Interface replacements in an antibody Fv modelled against a (2Fe-2S)-binding protein

The starting design was an antibody Fv that met a (2Fe-2S)-binding protein through loops of both its heavy chain (HC) and its light chain (LC). All structures and binding effects described here were inferred by computation, and none was observed experimentally.

Target sequence: MPHPVAKRSAVPPGTTLRVEVDGVEVLLCNVDGEIYAVEDLCTHDGGPLDQGELQGCRIMCPRHGALFDVTSGRALTLPAVVPLPTYEVRIEGDDIFVEV

Starting design: VH: QVQLVQSGAEVKKPGSSVKVSCKASGGSINDFQVSWVRQAPGQGLEWMGWIWPIFDVTNYAQKFQGRVIITADESSNTAYMELNSLKSEDTAVYYCAKSSSGLPDDPEEEPHGGLVIWGQGTMVTVSS VL: DIVLTQTPLSLPVSLGDQASISCRSSQSLVDDDGETYLHWYLQKPGQSPKLLIYKVSNRFSGVPDRFSGSGSGTDFTLKISRVEAEDLGVYFCSQPGSFLRITFGAGTKLELK

Modelled complex:
């Protein structure tokens, strides 16, 4: 039986939370009440994204300022060109499940 | 060939606010990152922040966090910088500038973060 | 927070002189892609600053070849092989903060003796 990776209440709107799922570092992003999951790894420099600011659906890489759309993983600005891996999210009550 | 044209000089009282405009021509303001830089009389350059207009994402220098608001309006092709709670030390020329930064599907050139096109500057004088 | 220290702050010259301006960074400006991000701007009297050199040694469009940049890591130099009247003004080194936060040196005023 899979276990929840976090509580929905632990990720308020406009915030992110890093979790580890089956050896993968995942960033949970709350965009106006909807939870999205992307890999916590900037595809430009390999650094983590969890210290980056979320502004709407855009996460800014804290090392190079590259922007990504967390709803799709798409790279929005150079120097990033490769999209982030995204993961399916399922919510059951206050429990968040992520399929890696 | 993008050009940036700024609003005219302003004289302000301490405690008030100023909003400087930066109108782009020869290209869409949505295609590039806009920085704001100020220069007090006889002094050096001080970066204030930038905006990516297409995404409405901003980044502010710590010194100005909470006092500066940078915005853009696609319909007028104009970026704005508003500075609140003005003090005499805010007397400066304020510049907008296009950064060498690109979008993945339409890059202008290999980005290097340099400020490649500057507005003419807007003098803001804060005095009683 | 990266600090850029320029020397000298004032550089009096005669026309035709070679000029050399130093910029020292408080930490390495070599980025994860192996490139070094240090830029130079010239602000002529009464004008906006203009980009002169990007990424240490690359002349921006329209910049004469008498301007050259060099350096690595934390130590950088801008040289003018023969100063002309149009070169007078204030030179700033700058780093783009890996595209996040831009900082500038205090400037070096190139002026006639």
């Amino acid at each position: 039986m899979p276990h929840p990776v976090a509580k929905r209440s632990a990720v308020p709107p406009g915030t992110t939370l890093r979790v580890e799922v089956d050896g993968v570092e995942v960033l949970l992003c709350n965009v106006d009440g909807e939870i999205y999951a992307v890999e916590d790894l900037c595809t430009h420099d390999g650094g983590p994204l969890d210290q980056g600011e979320l502004q709407g659906c855009r996460i800014m890489c804290p090392r190079h300022g590259a922007l990504f759309d967390v709803t799709s993983g798409r790279a929005l600005t150079l120097p990033a060109v490769v999209p982030l891996p995204t993961y399916e999210v399922r919510i059951e009550g206050d429990d968040i499940f992520v399929e890696v | 060939q993008v050009q940036l044209v700024q609003s005219g000089a302003e004289v302000k009282k301490p405690g008030s606010s100023v909003k400087v405009s930066c109108k782009a021509s020869g290209g869409s303001i949505n295609d590039f990152q806009v920085s704001w830089v100020r220069q007090a009389p006889g002094q050096g350059l001080e970066w204030m922040g930038w905006i990516w207009p297409i995404f409405d994402v901003t980044n502010y220098a710590q010194k100005f966090q909470g006092r500066v608001i940078i915005t853009a309006d696609e319909s007028s092709n104009t970026a704005y910088m508003e500075l609140n709670s003005l003090k005499s030390e805010d007397t400066a020329v304020y510049y907008c500038a296009k950064s060498s930064s690109g979008l993945p599907d339409d890059p202008e050139e290999e980005p290097h973060g340099g400020l490649v096109i500057w507005g003419q500057g807007t003098m803001v004088t804060v005095s009683s | 927070d990266i600090v850029l220290t320029q020397t000298p702050l004032s550089l009096p010259v005669s026309l035709g002189d070679q000029a050399s301006i130093s910029c020292r960074s408080s930490q390495s400006l070599v980025d994860d892609d192996g490139e070094t991000y240090l830029h130079w701007y010239l602000q002529k009297p009464g004008q906006s600053p203009k980009l002169l050199i990007y990424k240490v040694s690359n002349r921006f469009s329209g910049v004469p070849d008498r301007f050259s940049g060099s350096g690595s890591g934390t130590d950088f130099t801008l040289k003018i092989s023969r100063v002309e009247a149009e070169d007078l003004g204030v030179y700033f080194c700058s780093q783009p903060g890996s595209f996040l936060r831009i900082t500038f040196g205090a400037g070096t005023k190139l002026e006639l003796k």

Numbering runs sequentially along each chain, and residues without an HC or LC label belong to the target. In CDR-H2, HC Trp50 rested on Met60, while HC Trp52, Phe55 and Val57 surrounded Leu67. CDR-H3 lay along Leu76, Thr77 and Leu78. CDR-L1 and CDR-L3 converged on the loop bearing Arg63 and His64. Each trial was built on and compared with the best design so far, called the template.

The first trial combined HC Trp50Arg/Pro104Ala/Pro111Gly with LC Ser98Asp and was predicted to bind worse. The original residues had touched Met60, Leu76 and Thr77, Leu78, and His64, respectively. The variant could not be placed reliably, leaving its contacts unknown. A charge beside Met60 and smaller side chains in CDR-H3 may both have cost nonpolar contact.

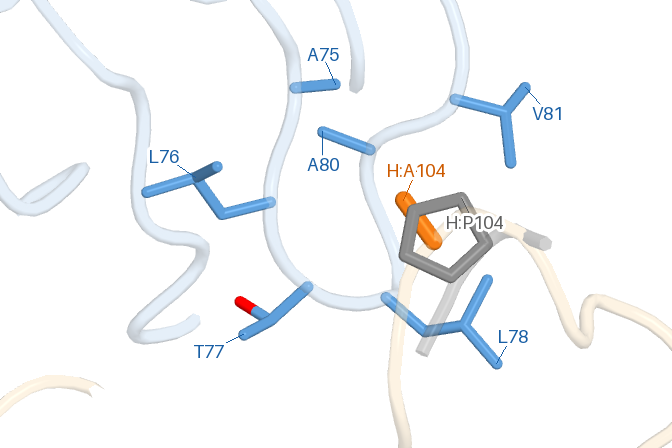
HC Pro104Ala is shown near Leu76, Thr77 and Leu78, with the old side chain gray, the new one orange and target residues blue. Here and below, any dashes link polar atoms that lie close in one sampled model; a bond that most other predictions lack is treated as absent in the text.

With HC Val57Ala/Pro104Ala and LC Ser98Ala/Phe99Val, the second trial was also predicted to bind more weakly. HC Val57 had fitted against Gln55, Arg58 and Leu67, and LC Phe99 against Pro79. No dependable binding geometry emerged. Every replacement shrank a contacting residue, which suggests a cumulative loss of packing.

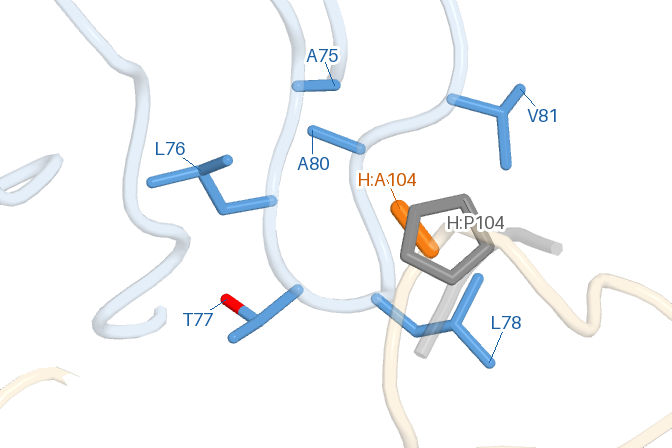
HC Pro104Ala is shown beside the target segment from Ala75 to Val81.

The third trial, HC Phe55Ile/Pro104Tyr with LC Asp32Trp/Ser98Thr, was predicted to bind much worse. HC Phe55 had covered Leu67, Leu76 and Thr77, and LC Asp32 had formed a salt bridge with Arg63, albeit close to the like-charged Asp45. Tryptophan cannot form that bridge, and isoleucine lacks a broad aromatic face. Either could have mattered, but the variant's position on the target was uncertain.

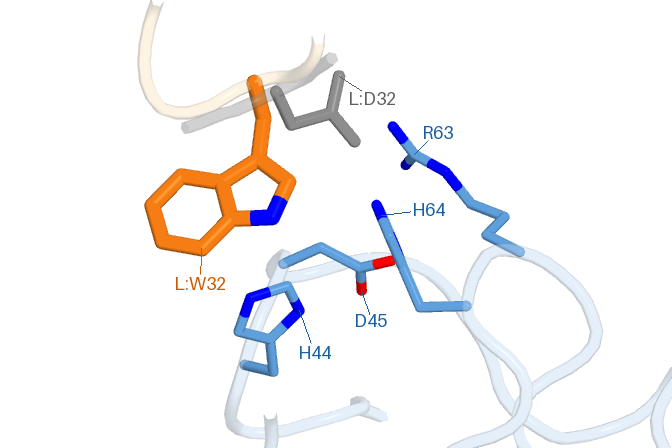
LC Asp32Trp is shown near Asp45, Arg63 and His64, with the variant superimposed on the template's pose.

In the fourth trial, HC Gly102Tyr/Leu103Phe/Pro107Arg with LC Leu100Ile left predicted binding essentially unchanged. HC Tyr102 kept the glycine's main-chain hydrogen bond to Leu78, which needs no particular side chain. HC Phe103 settled against Thr77, where leucine had only brushed the surface, and HC 107 made no lasting contact in either form. LC Ile100 gave up Met60 but still lay along Pro62 to Gly65. The starting design remained the template.

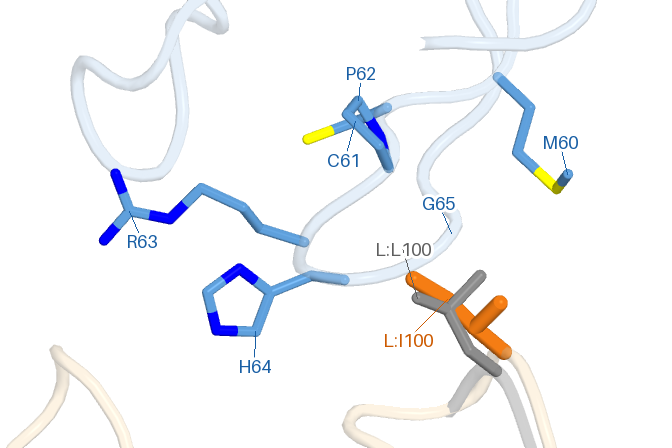
LC Leu100Ile is shown against the target segment from Met60 to Gly65.

The fifth trial introduced HC Pro104Val/Pro111Asp and LC Val30Glu/Ser98Gln, and the variant was predicted to bind much more tightly. HC Val104 retained the proline's contacts with Leu76 and Thr77, reached Ala75, and gained a main-chain hydrogen bond with Leu76. Unlike proline, valine has an amide hydrogen to donate, and its compact side chain suits a nonpolar surface. Alanine and tyrosine have that hydrogen too, so their side chains or accompanying replacements presumably counted against them earlier.

HC Asp111 still touched Leu78, LC Gln98 still touched His64, and LC Glu30, like the valine, had no stable partner. LC Leu100 lost contact with Met60. HC Val104 was thus the likeliest contributor, although it was not tested alone. All four replacements entered the new template.

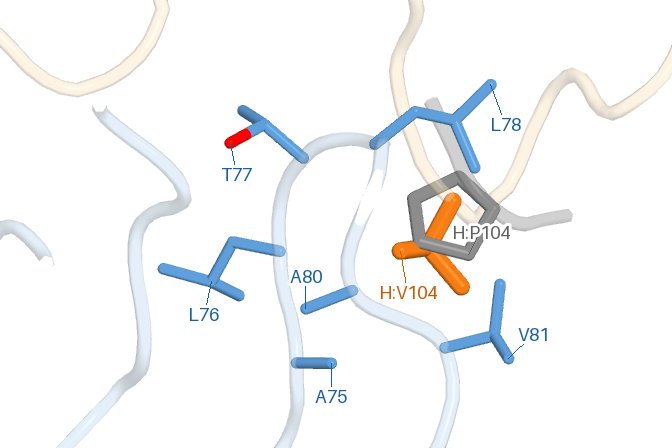
HC Pro104Val is shown with Ala75, Leu76, Thr77 and neighbouring target residues.

Much weaker binding was predicted for the sixth trial, HC Phe55Asp with LC Asp32Tyr. It removed both the ring lying on Arg58, Leu67, Leu76 and Thr77 and the carboxylate paired with Arg63, and it yielded no trustworthy model of the complex. Although Arg58 was nearby, an aspartate would probably be costly to bury between two leucines.

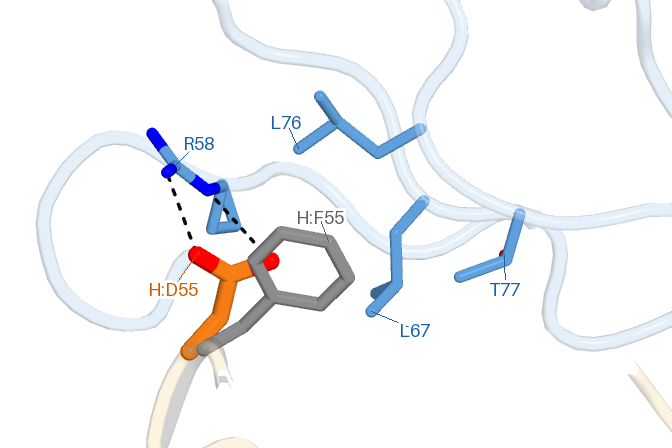
HC Phe55Asp is shown with Arg58, Leu67, Leu76 and Thr77.

The seventh trial paired HC Phe55Trp/Leu103Asn with LC Asp31Gln/Leu100Met and was predicted to bind far worse. LC Asp31 had hydrogen-bonded to His64, LC Leu100 had rested on the same loop, and HC Leu103 had been peripheral. The new contacts could not be established. Tryptophan may have been too large for the phenylalanine's site, or the longer, neutral glutamine may have disturbed the bond to His64.

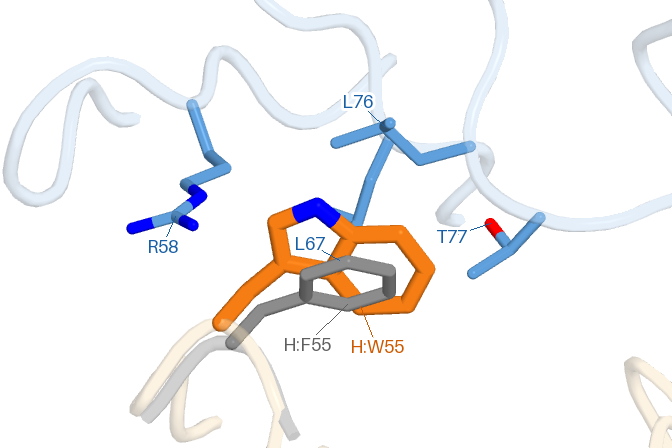
HC Phe55Trp is shown with Arg58, Leu67, Leu76 and Thr77 after overlaying the variant on the template's pose.

HC Val104Pro/Asp111Tyr, the eighth trial, was predicted to bind more weakly. The restored proline only grazed Leu76 and Leu78, and the main-chain bond to Leu76 disappeared. HC Tyr111 no longer held Leu78, which HC Glu109 touched instead, and a salt bridge between HC Asp105 and Arg74 was lost. This supported the idea that valine helped seat CDR-H3, though the tyrosine may have shared responsibility.

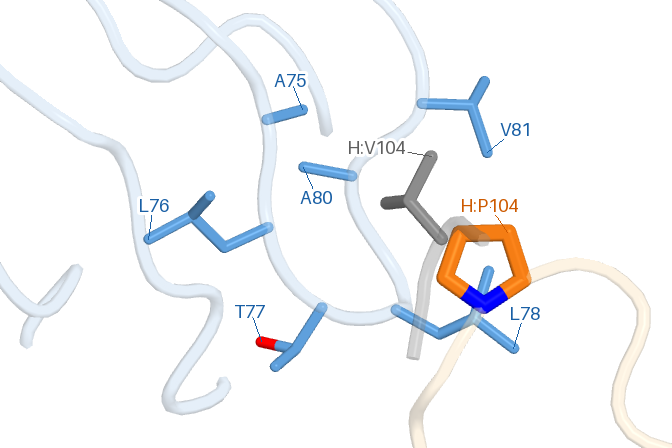
HC Val104Pro is shown alongside Ala75, Leu76, Thr77 and Leu78.

For the ninth trial, HC Phe55Val/Leu103Trp with LC Asp31Thr/Gln98Tyr, the prediction was much worse binding. No convincing arrangement on the target was found. Valine would cover less of Leu67 and Leu76 than phenylalanine had, and both LC replacements altered residues touching His64. HC Phe55 had never been replaced without also replacing LC Asp31 or Asp32, so their importance could not be separated.

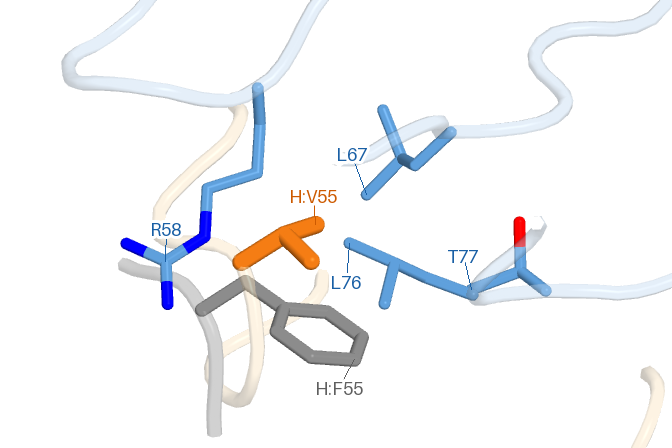
HC Phe55Val is shown near Arg58, Leu67, Leu76 and Thr77, with the variant placed in the template's pose.

The tenth trial, HC Trp50Ile/Asn59Phe, was predicted to bind far more weakly. Both original residues had contacted Met60 in the template, whereas the variant had no well-defined placement. Methionine packs well against aromatic rings, but a ring at HC 59 apparently could not stand in for the tryptophan, or was itself obstructive.

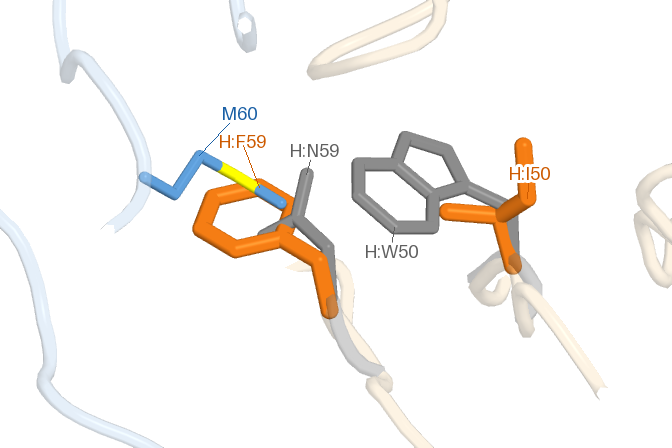
HC Trp50Ile and Asn59Phe are shown with Met60.

In the eleventh trial, HC Asp106Leu with LC Leu100Gly was predicted to bind better. Neither residue at HC 106 engaged the target consistently. LC Leu100 had pressed on Pro62 through Gly65, whereas glycine only skimmed Arg63 to Gly65. LC Gln98 left His64, and LC Asp32 was no longer close to Asp45. Relief of that repulsion may have outweighed the lost packing, although removing a charge from the acidic CDR-H3 could also have helped. Both replacements were carried into the template.

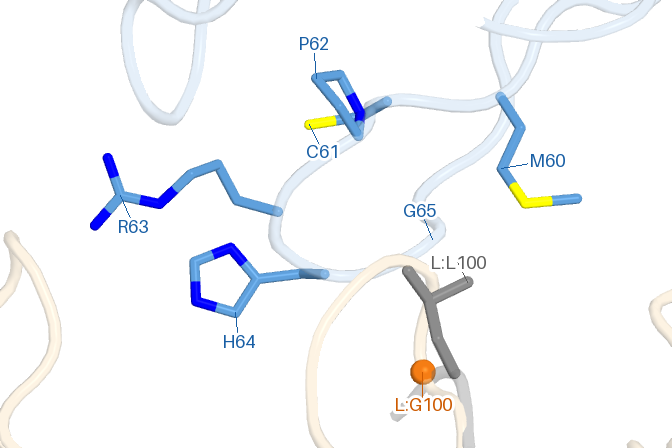
LC Leu100Gly is shown beside Pro62, Arg63, His64 and Gly65.

The twelfth trial, HC Thr58Ala/Pro107Ile, was predicted to bind much worse. HC Ala58 preserved the backbone hydrogen bond to Gln55, and HC Ile107 lost only the proline's faint contact with Leu78. These small differences did not explain so large an effect.

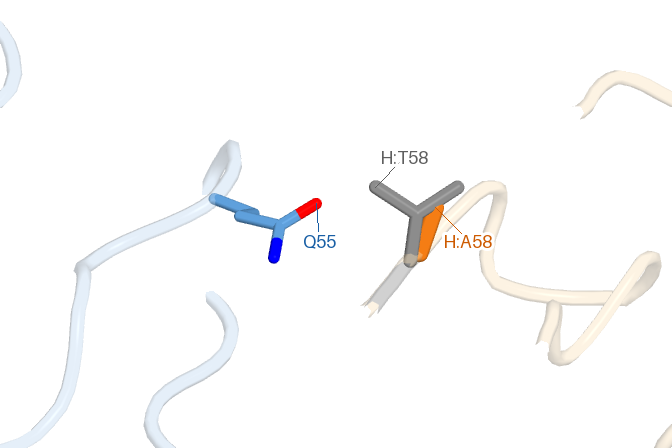
HC Thr58Ala is shown with Gln55.

HC Gly102Val/Val104Trp, in the thirteenth trial, was predicted to bind far more weakly. Yet both main-chain bonds survived, HC Val102 added packing on Leu78, and HC Trp104 extended to Val81. LC Tyr37 also met His64, and LC Phe99 met Gln51. The added contacts did not account for the outcome, though the extra bulk may have strained the loop or shifted the Fv.

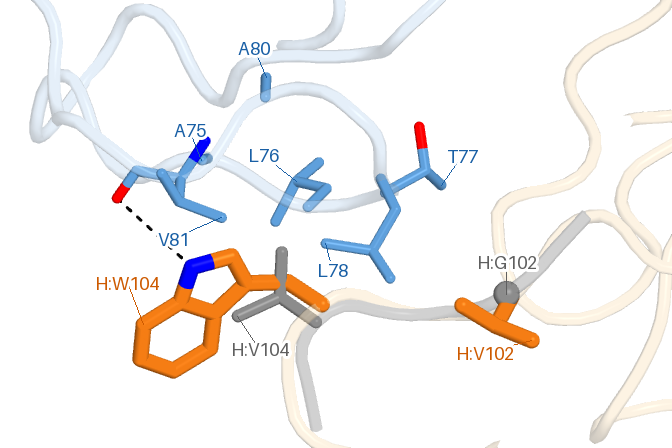
HC Gly102Val and Val104Trp are shown along the target segment from Ala75 to Val81.

The fourteenth trial, HC Gly102Thr/Leu103Gln, was predicted to bind worse. The main-chain bond to Leu78 persisted, and glutamine stayed as marginal to the interface as leucine, so the contacts offered no explanation. Threonine and valine both branch next to the backbone, unlike the tyrosine tolerated earlier, and such branching may suit HC 102 poorly.

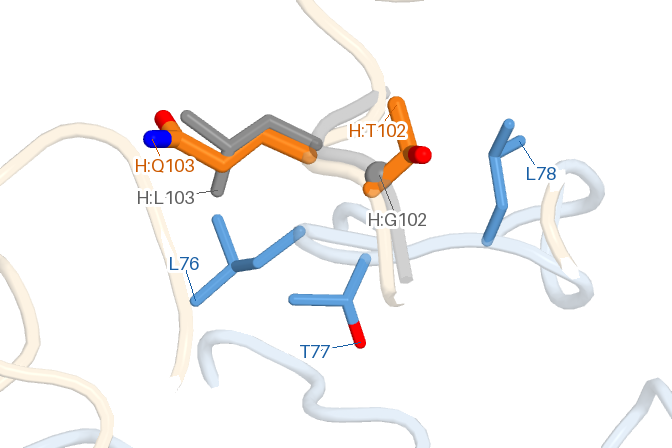
HC Gly102Thr/Leu103Gln is shown with Leu76, Thr77 and Leu78.

The best design overall came from the eleventh trial and carried HC Pro104Val/Asp106Leu/Pro111Asp and LC Val30Glu/Ser98Gln/Leu100Gly. It was predicted to bind much more tightly than the starting design, with moderate confidence in the modelled interface.

Final design: VH: QVQLVQSGAEVKKPGSSVKVSCKASGGSINDFQVSWVRQAPGQGLEWMGWIWPIFDVTNYAQKFQGRVIITADESSNTAYMELNSLKSEDTAVYYCAKSSSGLVDLPEEEDHGGLVIWGQGTMVTVSS VL: DIVLTQTPLSLPVSLGDQASISCRSSQSLEDDDGETYLHWYLQKPGQSPKLLIYKVSNRFSGVPDRFSGSGSGTDFTLKISRVEAEDLGVYFCSQPGQFGRITFGAGTKLELK

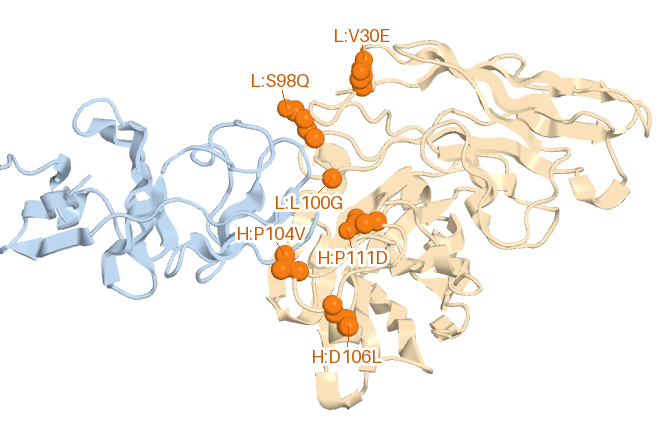
The final complex is shown with the target pale blue, the Fv pale orange and side chains that differ from the start as orange spheres.

Taken together, the predictions favored a CDR-H3 that paired its backbone with Leu76 and Leu78, using glycine at HC 102 and a compact, nonpolar valine at HC 104. They favored keeping aromatic HC Trp50 on Met60 and HC Trp52 and Phe55 on Leu67, with HC Val57 alongside and the backbone of HC Thr58 bonded to Gln55. Aspartates served the polar sites, with HC Asp105 at Arg74, LC Asp31 at His64, and LC Asp32 at Arg63, preferably clear of Asp45. LC 100 needed no side chain. Although these preferences all came from combined replacements, the predictions argued against replacing HC Trp50, HC Phe55 or the two CDR-L1 aspartates at LC 31 and 32, against valine or threonine at HC 102, and against proline or a large ring at HC 104.